Researcher: The target is Cgi121, an EKC/KEOPS complex subunit from Schizosaccharomyces pombe: MILPLFPETQVHVFVYENVSNCAAIHEQLISQNPIYDYAFLDAATILYKKQVYSAIIRALEDRRDEQMKTKTIHSEVILSLSPKTEISSAFRQFSMTKKSKNIVVVKIDSKLTEEEEFERLDKLVEGNRVEFSDEELQKLIDFKVLKKNYKLDPSTLENPLASILSSIALRGYS

The starting nanobody is: QVQLVESGGGLVQAGGSLRLSCAASGRTFKSYAMAWFRRAPGKEREFVAAITWRGGSTFYTDSVKGRFTISRDHAKNTVSLQMNSLRPEDTAVYYCAAEPGYALFDTASEYDYWGQGTRVTVSA

This is the structural model for those sequences.
């Protein structure tokens, strides 16, 4: 997908359910294996497509403006999901862990078509690809985790999207 | 809820300039992407310009690049469209739109909040 604000930047987003090898993937990420150069997110933390795209847009803006806080654009996407500026908290809250069951995978600066990128990623992830859609994400979300990560209360649970996107947009900008 | 009110439309000669303003009321305006769309007589709404929630990124349709400038003022909760070198083809009703930070800024169906519009007429 090409984002209108960043026409030179190709982005792909994949969703996998029932992933059996998150521990192995996690080990490769710790080892900084370049084949695993993606953002691996825990799907239990993602309710909306707009949540992911807003984090991607913020990460790309910060890269353009030389304001990145992390070493890679993919780690910057993980930070950008967080309402707080602390890098370790963002990774703890949003990154895939060894115990994750469903994941969202983001590739930025792809030189490949979606199908070609999927073929590479599918060799790395042992799970079932599902559509990147609000319908599928809603099946995979953990609302207790979502509420904790974004400090949602009963008044914001009726329309959590606006509160979540505001948290992403306003992080570090007060 | 966000309410949007456009102003600054009017009649202008080709080659002239106008500045449109969109005043927003309601909750936090800083977290919304803002856009201008226009509808010429007998046509569908078309994208003109967008600006991100922090005001650091702008995007324009090709026909207005270099002539139009979108900007926002967080303190006044306004977004503006400076329109220079106006052409008769720019004649339209101009609408302000808002949506929480989303990547597809040029798609009208992605915006939930709309103003009522302000008319711009560019005479030959």
């Amino acid at each position: 997908m090409i984002l209108p604000l960043f026409p030179e930047t190709q982005v792909h987003v994949f969703v996998y359910e029932n992933v059996s090898n998150c521990a192995a993937i996690h080990e490769q990420l710790i080892s900084q294996n370049p084949i695993y150069d993606y953002a691996f997110l825990d799907a239990a933390t993602i309710l909306y497509k707009k949540q992911v795209y807003s984090a991607i847009i913020r990460a790309l803006e910060d890269r353009r403006d030389e304001q990145m806080k992390t070493k890679t654009i993919h780690s910057e996407v993980i930070l950008s999901l967080s309402p707080k500026t602390e890098i370790s908290s963002a990774f703890r809250q949003f990154s895939m862990t060894k115990k994750s069951k469903n994941i969202v995978v983001v590739k930025i600066d792809s030189k490949l078509t979606e199908e070609e990128e999927f073929e590479r990623l599918d060799k790395l992830v042992e799970g079932n690809r599902v559509e990147f859609s609000d319908e599928e994400l809603q099946k995979l979300i953990d609302f207790k985790v979502l509420k904790k990560n974004y400090k949602l209360d009963p008044s914001t649970l009726e329309n959590p999207l606006a509160s979540i996107l505001s948290s992403i947009a306003l992080r570090g900008y007060s | 809820q966000v309410q949007l009110v456009e102003s600054g439309g009017g009649l202008v000669q080709a080659g002239g300039s106008l500045r449109l303003s969109c005043a927003a009321s309601g909750r936090t305006f800083k977290s919304y992407a803002m856009a201008w769309f226009r509808r010429a007589p007998g046509k569908e709404r078309e994208f003109v310009a967008a600006i991100t929630w922090r005001g650091g990124s702008t995007f324009y349709t090709d026909s207005v690049k270099g002539r139009f400038t979108i900007s926002r003022d967080h303190a006044k909760n306004t977004v503006s469209l400076q329109m220079n070198s106006l052409r008769p083809e720019d004649t339209a009703v101009y609408y302000c739109a808002a949506e929480p930070g989303y990547a597809l800024f040029d798609t009208a169906s992605e915006y939930d909040y709309w103003g009522q519009g302000t008319r711009v007429t560019v005479s030959a």

Modeller: All structures here are computed, so every effect on binding is a prediction, not a measurement.

Researcher: Numbering each chain sequentially, the first nanobody mutant is Ser31Gly+Ala50Ser+Thr52Ser. In CDR1, Ser31 touches target Ser166 and Leu170. In CDR2, Thr52 hydrogen-bonds to target Glu61, while Ala50 has no lasting contact. What happens?

Modeller: Predicted binding is about unchanged, so the starting design stays. The mutant has no reliable placement from which to read contacts.

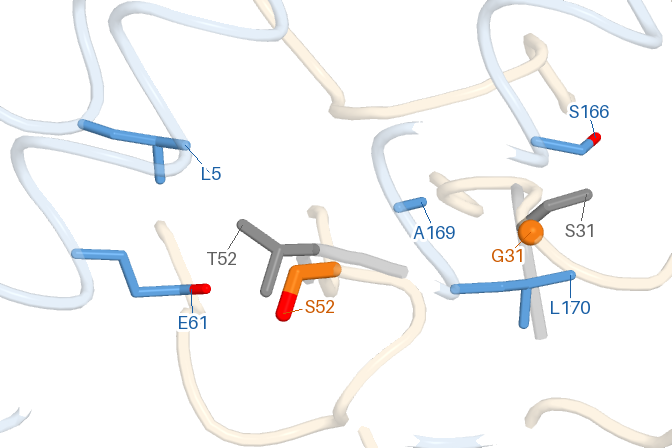
Ser31Gly and Thr52Ser, with old side chains gray, new ones orange, and target residues including Glu61, Ser166 and Leu170 blue. Each close-up shows one of several predicted models, with close polar atoms joined by dashes; the text follows the consensus of the predictions, so the two can differ.

Researcher: What about Trp53Met+Gly101Thr+Ala103Tyr? Trp53 in CDR2 rests on target Ala169 and hydrogen-bonds to its backbone. In CDR3, Gly101 grazes target Leu165 and Ala103 has no steady partner.

Modeller: That is a poorer predicted binder. Its pose is uncertain, and no single edit can be blamed.

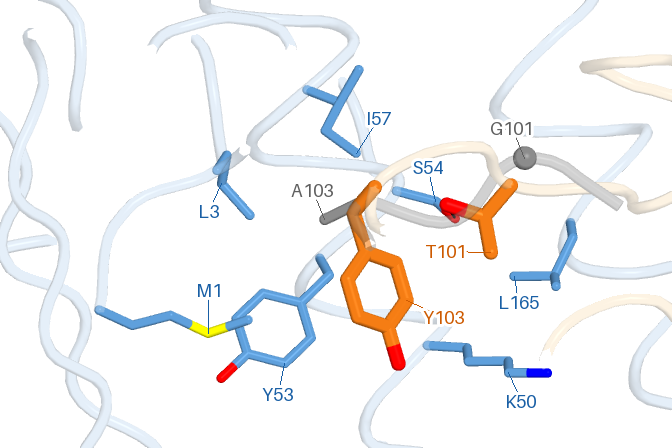
Ala103Tyr and Gly101Thr near target Lys50, Tyr53 and Leu165.

Researcher: And Ser31Gly+Ala50Val+Thr52Ser, which revisits the contacts with target Ser166, Leu170 and Glu61?

Modeller: A large predicted gain makes it the best design so far. Ser52 keeps the bond to target Glu61, Gly31 only brushes the surface, and binder Leu104 gains target Lys50 and Tyr53, though binder Trp53 loses target Ala169. Only valine in place of serine at 50 separates this from the first mutant. Val50 has no steady target contact, so it may support the binding loops from within.

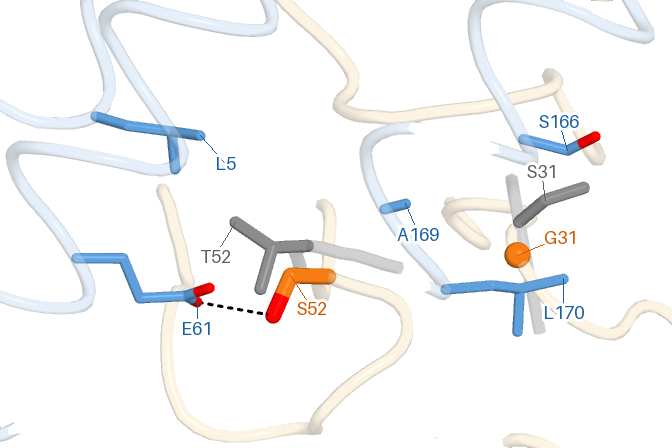
Ser31Gly and Thr52Ser beside target Glu61, Ser166 and Leu170.

Researcher: Next is Lys30Tyr+Gly56Tyr+Pro100Leu+Tyr102His+Phe105Met. In that order, the old residues touch target Leu170; Arg64; Ala162 and Leu165; a patch including Ile57 and Glu61; and Met1.

Modeller: These edits are predicted to impair binding severely. No trustworthy pose emerges, so the cause stays open.

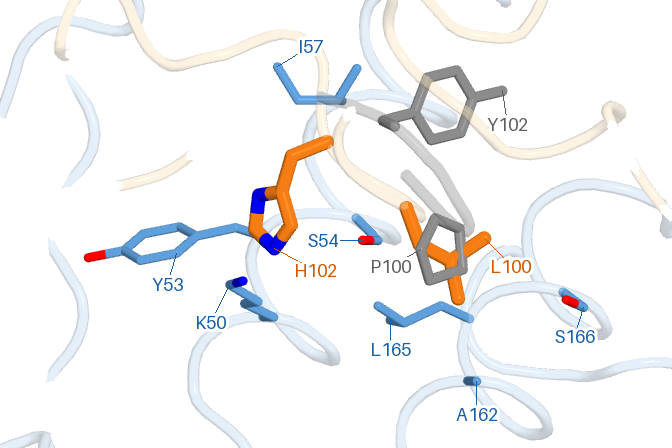
Tyr102His and Pro100Leu with target Ile57, Ala162 and Leu165.

Researcher: How does Lys30Ile+Gly31Ser+Arg54Phe+Ser57Glu+Glu110Gln fare? Binder Lys30 and Gly31 lie by target Leu170. Arg54 forms salt bridges with target Glu61, Asp62 and Asp65, Ser57 hydrogen-bonds to target Glu61 and Arg64, and Glu110 pairs with target Lys50.

Modeller: It is a far poorer predicted binder, without a dependable pose. Removing a positive charge and adding a negative one beside an acidic patch could contribute, but neither edit is isolated.

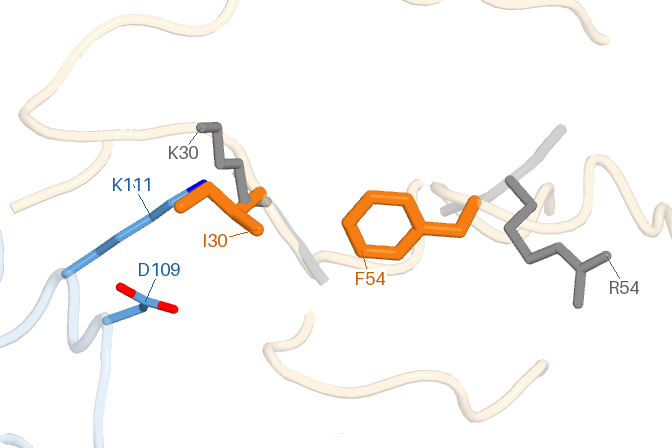
Arg54Phe and Lys30Ile, with the old binder laid onto the new pose, near target Asp109 and Lys111.

Researcher: What of Val50Thr+Ser57Asn? Val50 lacks a target partner, and Ser57 has those bonds to target Glu61 and Arg64.

Modeller: Predicted binding holds level, and neither edit is kept. Thr50 grazes target Leu5, while Asn57 lies against target Leu5 and Arg64 without serine's hydrogen bonds. New packing may offset lost polar contacts.

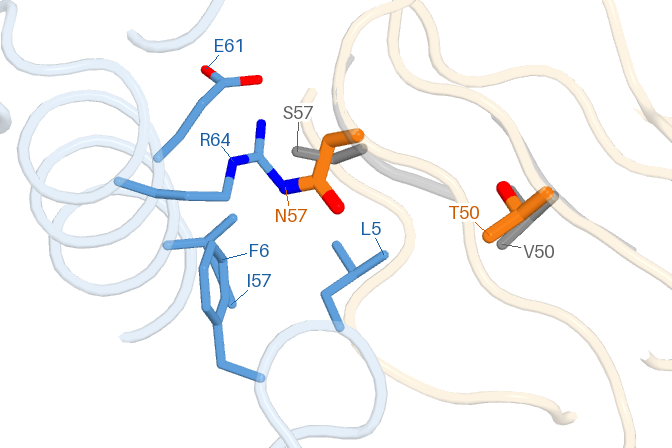
Ser57Asn and Val50Thr near target Leu5, Glu61 and Arg64.

Researcher: Consider Arg27Phe+Val50Thr+Gly56Ser+Leu104Val+Asp106Asn. Gly56 bonds through its backbone to target Arg64, and Leu104 touches target Lys50, Tyr53 and Ile57. The others have no steady contact.

Modeller: This is a far better predicted binder and becomes the best design so far. Ser56 keeps the backbone bond and adds a hydrogen bond to target Glu61. Asn106 meets target Pro4, Val104 gives up target Ile57, and binder Trp53 regains target Ala169. A small hydroxyl suits a carboxylate partner, so Ser56 plausibly helps, but the credit belongs to the set.

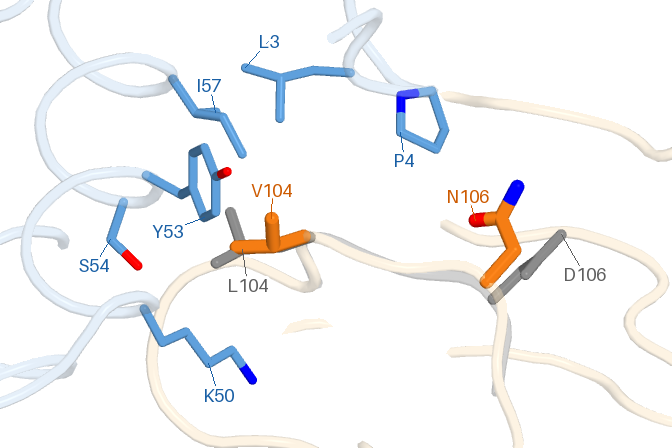
Leu104Val and Asp106Asn beside target Pro4, Lys50 and Tyr53.

Researcher: And Phe27Ser+Val104Ile? Phe27 in CDR1 has no target partner, and Val104 sits against target Lys50 and Tyr53.

Modeller: The prediction hardly moves, so the edits are set aside. Ile104 touches the same pair, and Ser27 stays off the interface.

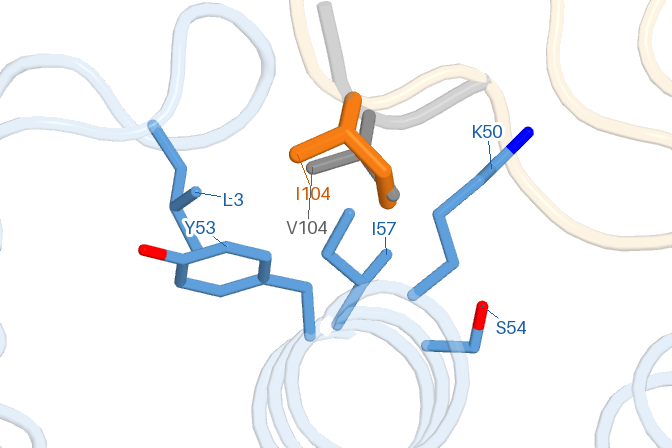
Val104Ile near target Lys50 and Tyr53.

Researcher: What if Val104 changes alongside Gly31, which skims target Ala169 and Leu170, in Gly31Pro+Val104Ile?

Modeller: The result is a large predicted loss. Pro31 presses on target Ser166, Ala169 and Leu170, but binder Lys30 loses target Leu170 and Tyr173, and binder Ser52 loses target Glu61. Since Ile104 is tolerated in the previous mutant, proline is the likelier cause, perhaps because its rigid ring reshapes CDR1.

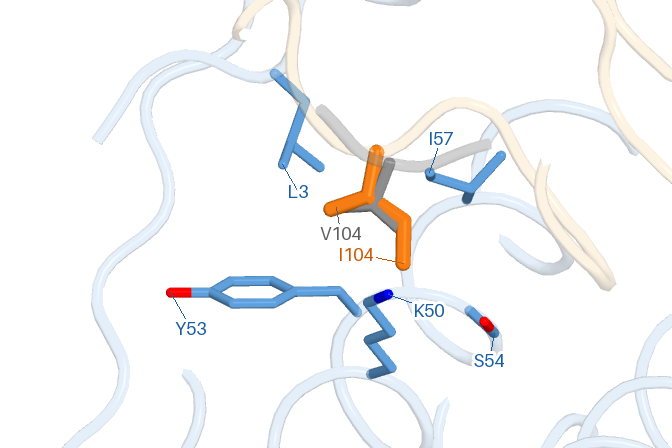
Val104Ile with target Lys50, Tyr53 and Ile57.

Researcher: Next comes Phe27Arg+Val104Ile+Phe105Tyr+Thr107Glu. Val104 touches target Lys50 and Tyr53, Phe105 touches target Met1 and Tyr53, and the other two lack steady contacts.

Modeller: Together they are predicted to improve binding, and all are carried forward. Ile104 keeps its partners, Tyr105 also reaches target Lys50, and binder Ser56 gains another bond to target Arg64. Tyrosine's longer reach may help, though it is not tested alone.

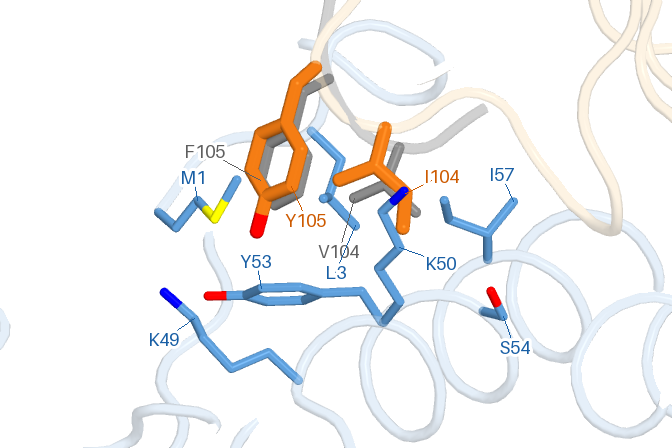
Val104Ile and Phe105Tyr beside target Met1, Lys50 and Tyr53.

Researcher: How about Ser57Tyr+Gly101Asn? Ser57 hydrogen-bonds to target Glu61 and Arg64, and Gly101 lightly brushes target Leu165, Ser166 and Ala169.

Modeller: The pair brings a large predicted loss and is dropped. The mutant cannot be placed on the target with confidence. Both edits enlarge small residues that lie close to target helices, so crowding is a possible cause, at either position or both.

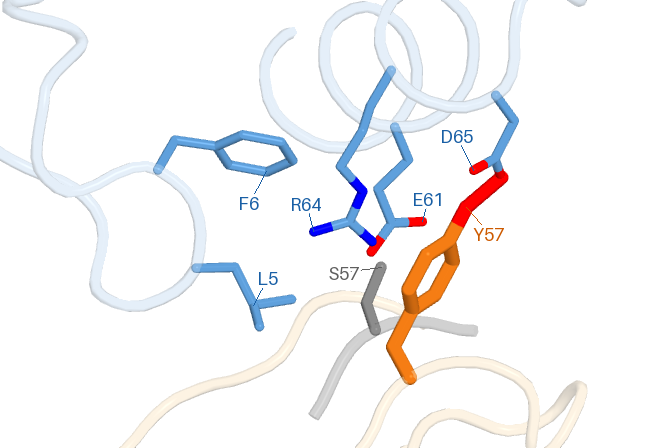
Ser57Tyr near target Leu5, Glu61 and Arg64.

Researcher: What does Ala35Gly+Glu107Thr do? Neither Ala35 in CDR1 nor Glu107 in CDR3 holds a target contact.

Modeller: It is neutral in the prediction and is not kept. Both positions remain off the interface, and the result suggests that Glu107 matters little to the earlier gain.

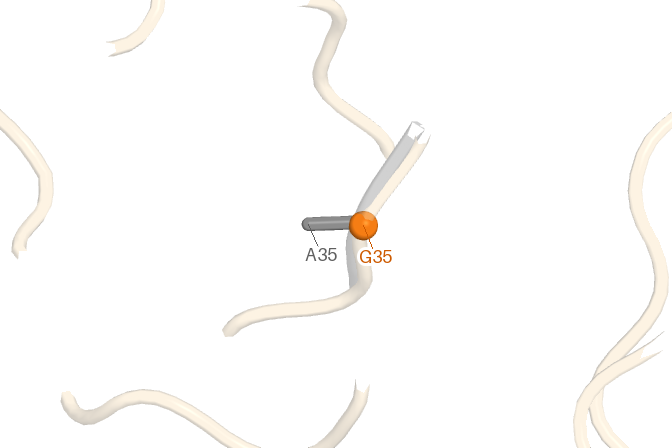
Ala35Gly, with no target residue close enough to draw.

Researcher: And Ser57Ala+Glu99Val+Ala108Pro? Ser57 still bonds to target Glu61 and Arg64, while the two CDR3 residues have no steady partner in this design.

Modeller: A slight predicted gain makes this the best design so far. Ala57 simply rests against target Glu61, Val99 and Pro108 make no lasting contact, and binder Glu110 loses its salt bridge to target Lys50. The contacts do not explain the gain.

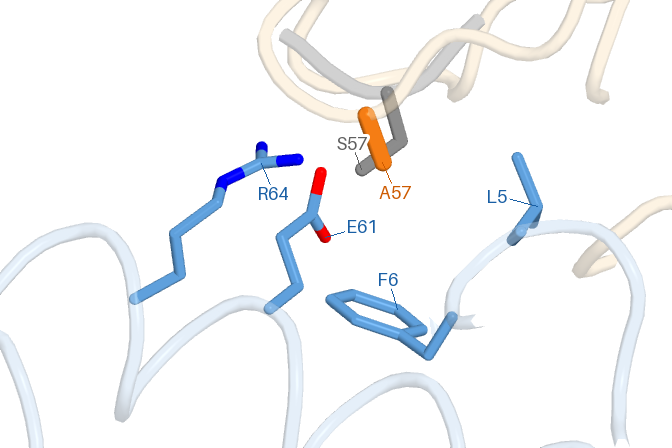
Ser57Ala beside target Leu5, Glu61 and Arg64.

Researcher: What happens with Ala57Trp alone, replacing that methyl group against target Glu61?

Modeller: It is a poorer predicted binder, so alanine stays. Trp57 spreads over target Leu5, Phe6, Ile57, Leu60 and Glu61, but binder Tyr102 loses target Leu5 and binder Asn106 loses target Pro4. The bulky ring may win its contacts by disturbing the fit of CDR3.

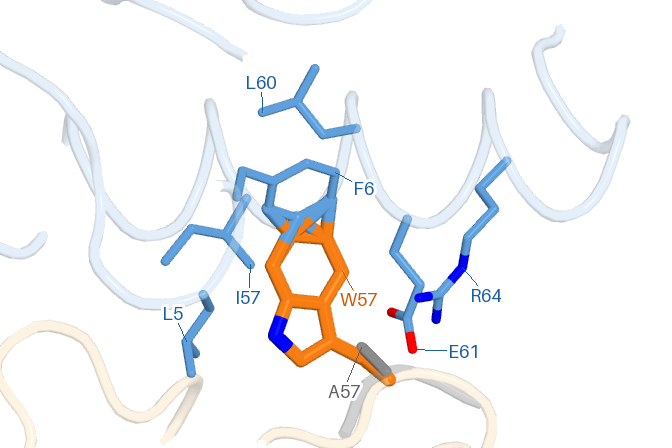
Ala57Trp among target Leu5, Phe6, Ile57, Leu60 and Glu61.

Researcher: And Tyr102Val? This CDR3 tyrosine lies against target Leu5, Ser54, Ile57, Arg58, Glu61 and Ala169, and hydrogen-bonds to target Glu61.

Modeller: That edit is predicted to impair binding greatly and is not kept. Val102 reaches only target Ser54 and Ile57, while binder Tyr105 loses target Tyr53 and binder Asn106 loses target Pro4. Valine is probably too short to span the patch that the ring covers, and it has no hydroxyl to offer target Glu61.

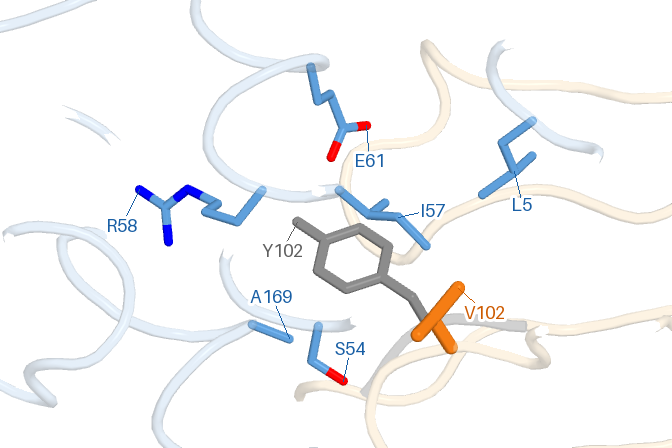
Tyr102Val with target Ser54, Ile57, Arg58 and Glu61.

Researcher: Which design is best overall?

Modeller: The one that adds Ser57Ala+Glu99Val+Ala108Pro. It is a far better predicted binder than the start, with a confidently modelled interface. In all, it carries Ser31Gly+Ala50Thr+Thr52Ser+Gly56Ser+Ser57Ala+Glu99Val+Leu104Ile+Phe105Tyr+Asp106Asn+Thr107Glu+Ala108Pro.

Its sequence is: QVQLVESGGGLVQAGGSLRLSCAASGRTFKGYAMAWFRRAPGKEREFVATISWRGSATFYTDSVKGRFTISRDHAKNTVSLQMNSLRPEDTAVYYCAAVPGYAIYNEPSEYDYWGQGTRVTVSA

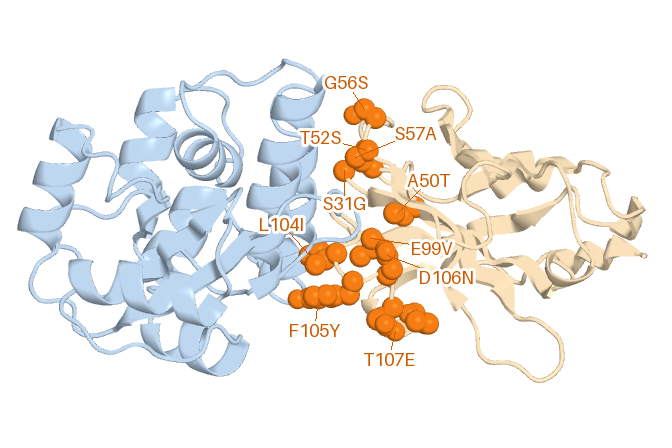
The whole final complex, with the target pale blue, the binder pale orange, and side chains that differ from the start as orange spheres.

Researcher: What does this target want from a binder?

Modeller: The predictions favor an interface carried by CDR2 and CDR3 around the helix bearing target Glu61. The clearest requirement is binder Tyr102, whose ring covers that helix and whose hydroxyl suits the glutamate. In the best design, binder Ser52 and Ser56 add small hydrogen-bond donors, and binder Arg54 supplies a positive charge for target Asp62 and Asp65, though none of these is tested alone.

Alongside them, the predictions favor valine or isoleucine at binder position 104 against target Lys50 and Tyr53, and an aromatic ring at 105 against target Met1 and Tyr53. Binder Phe59 and Asn106 cover target Pro4. At binder position 50, valine does far better than serine despite having no steady target contact, and the similarly branched threonine also appears to fit.

They argue against bulk at binder position 57, against shrinking binder Tyr102, and probably against proline at binder position 31. Glycine is the safer choice at binder position 101, since both replacements occur in poorer predicted binders, though always with other edits. As Trp57 and Pro31 suggest, a side chain that touches more of the target can still be a predicted loss when other binder residues give up their contacts.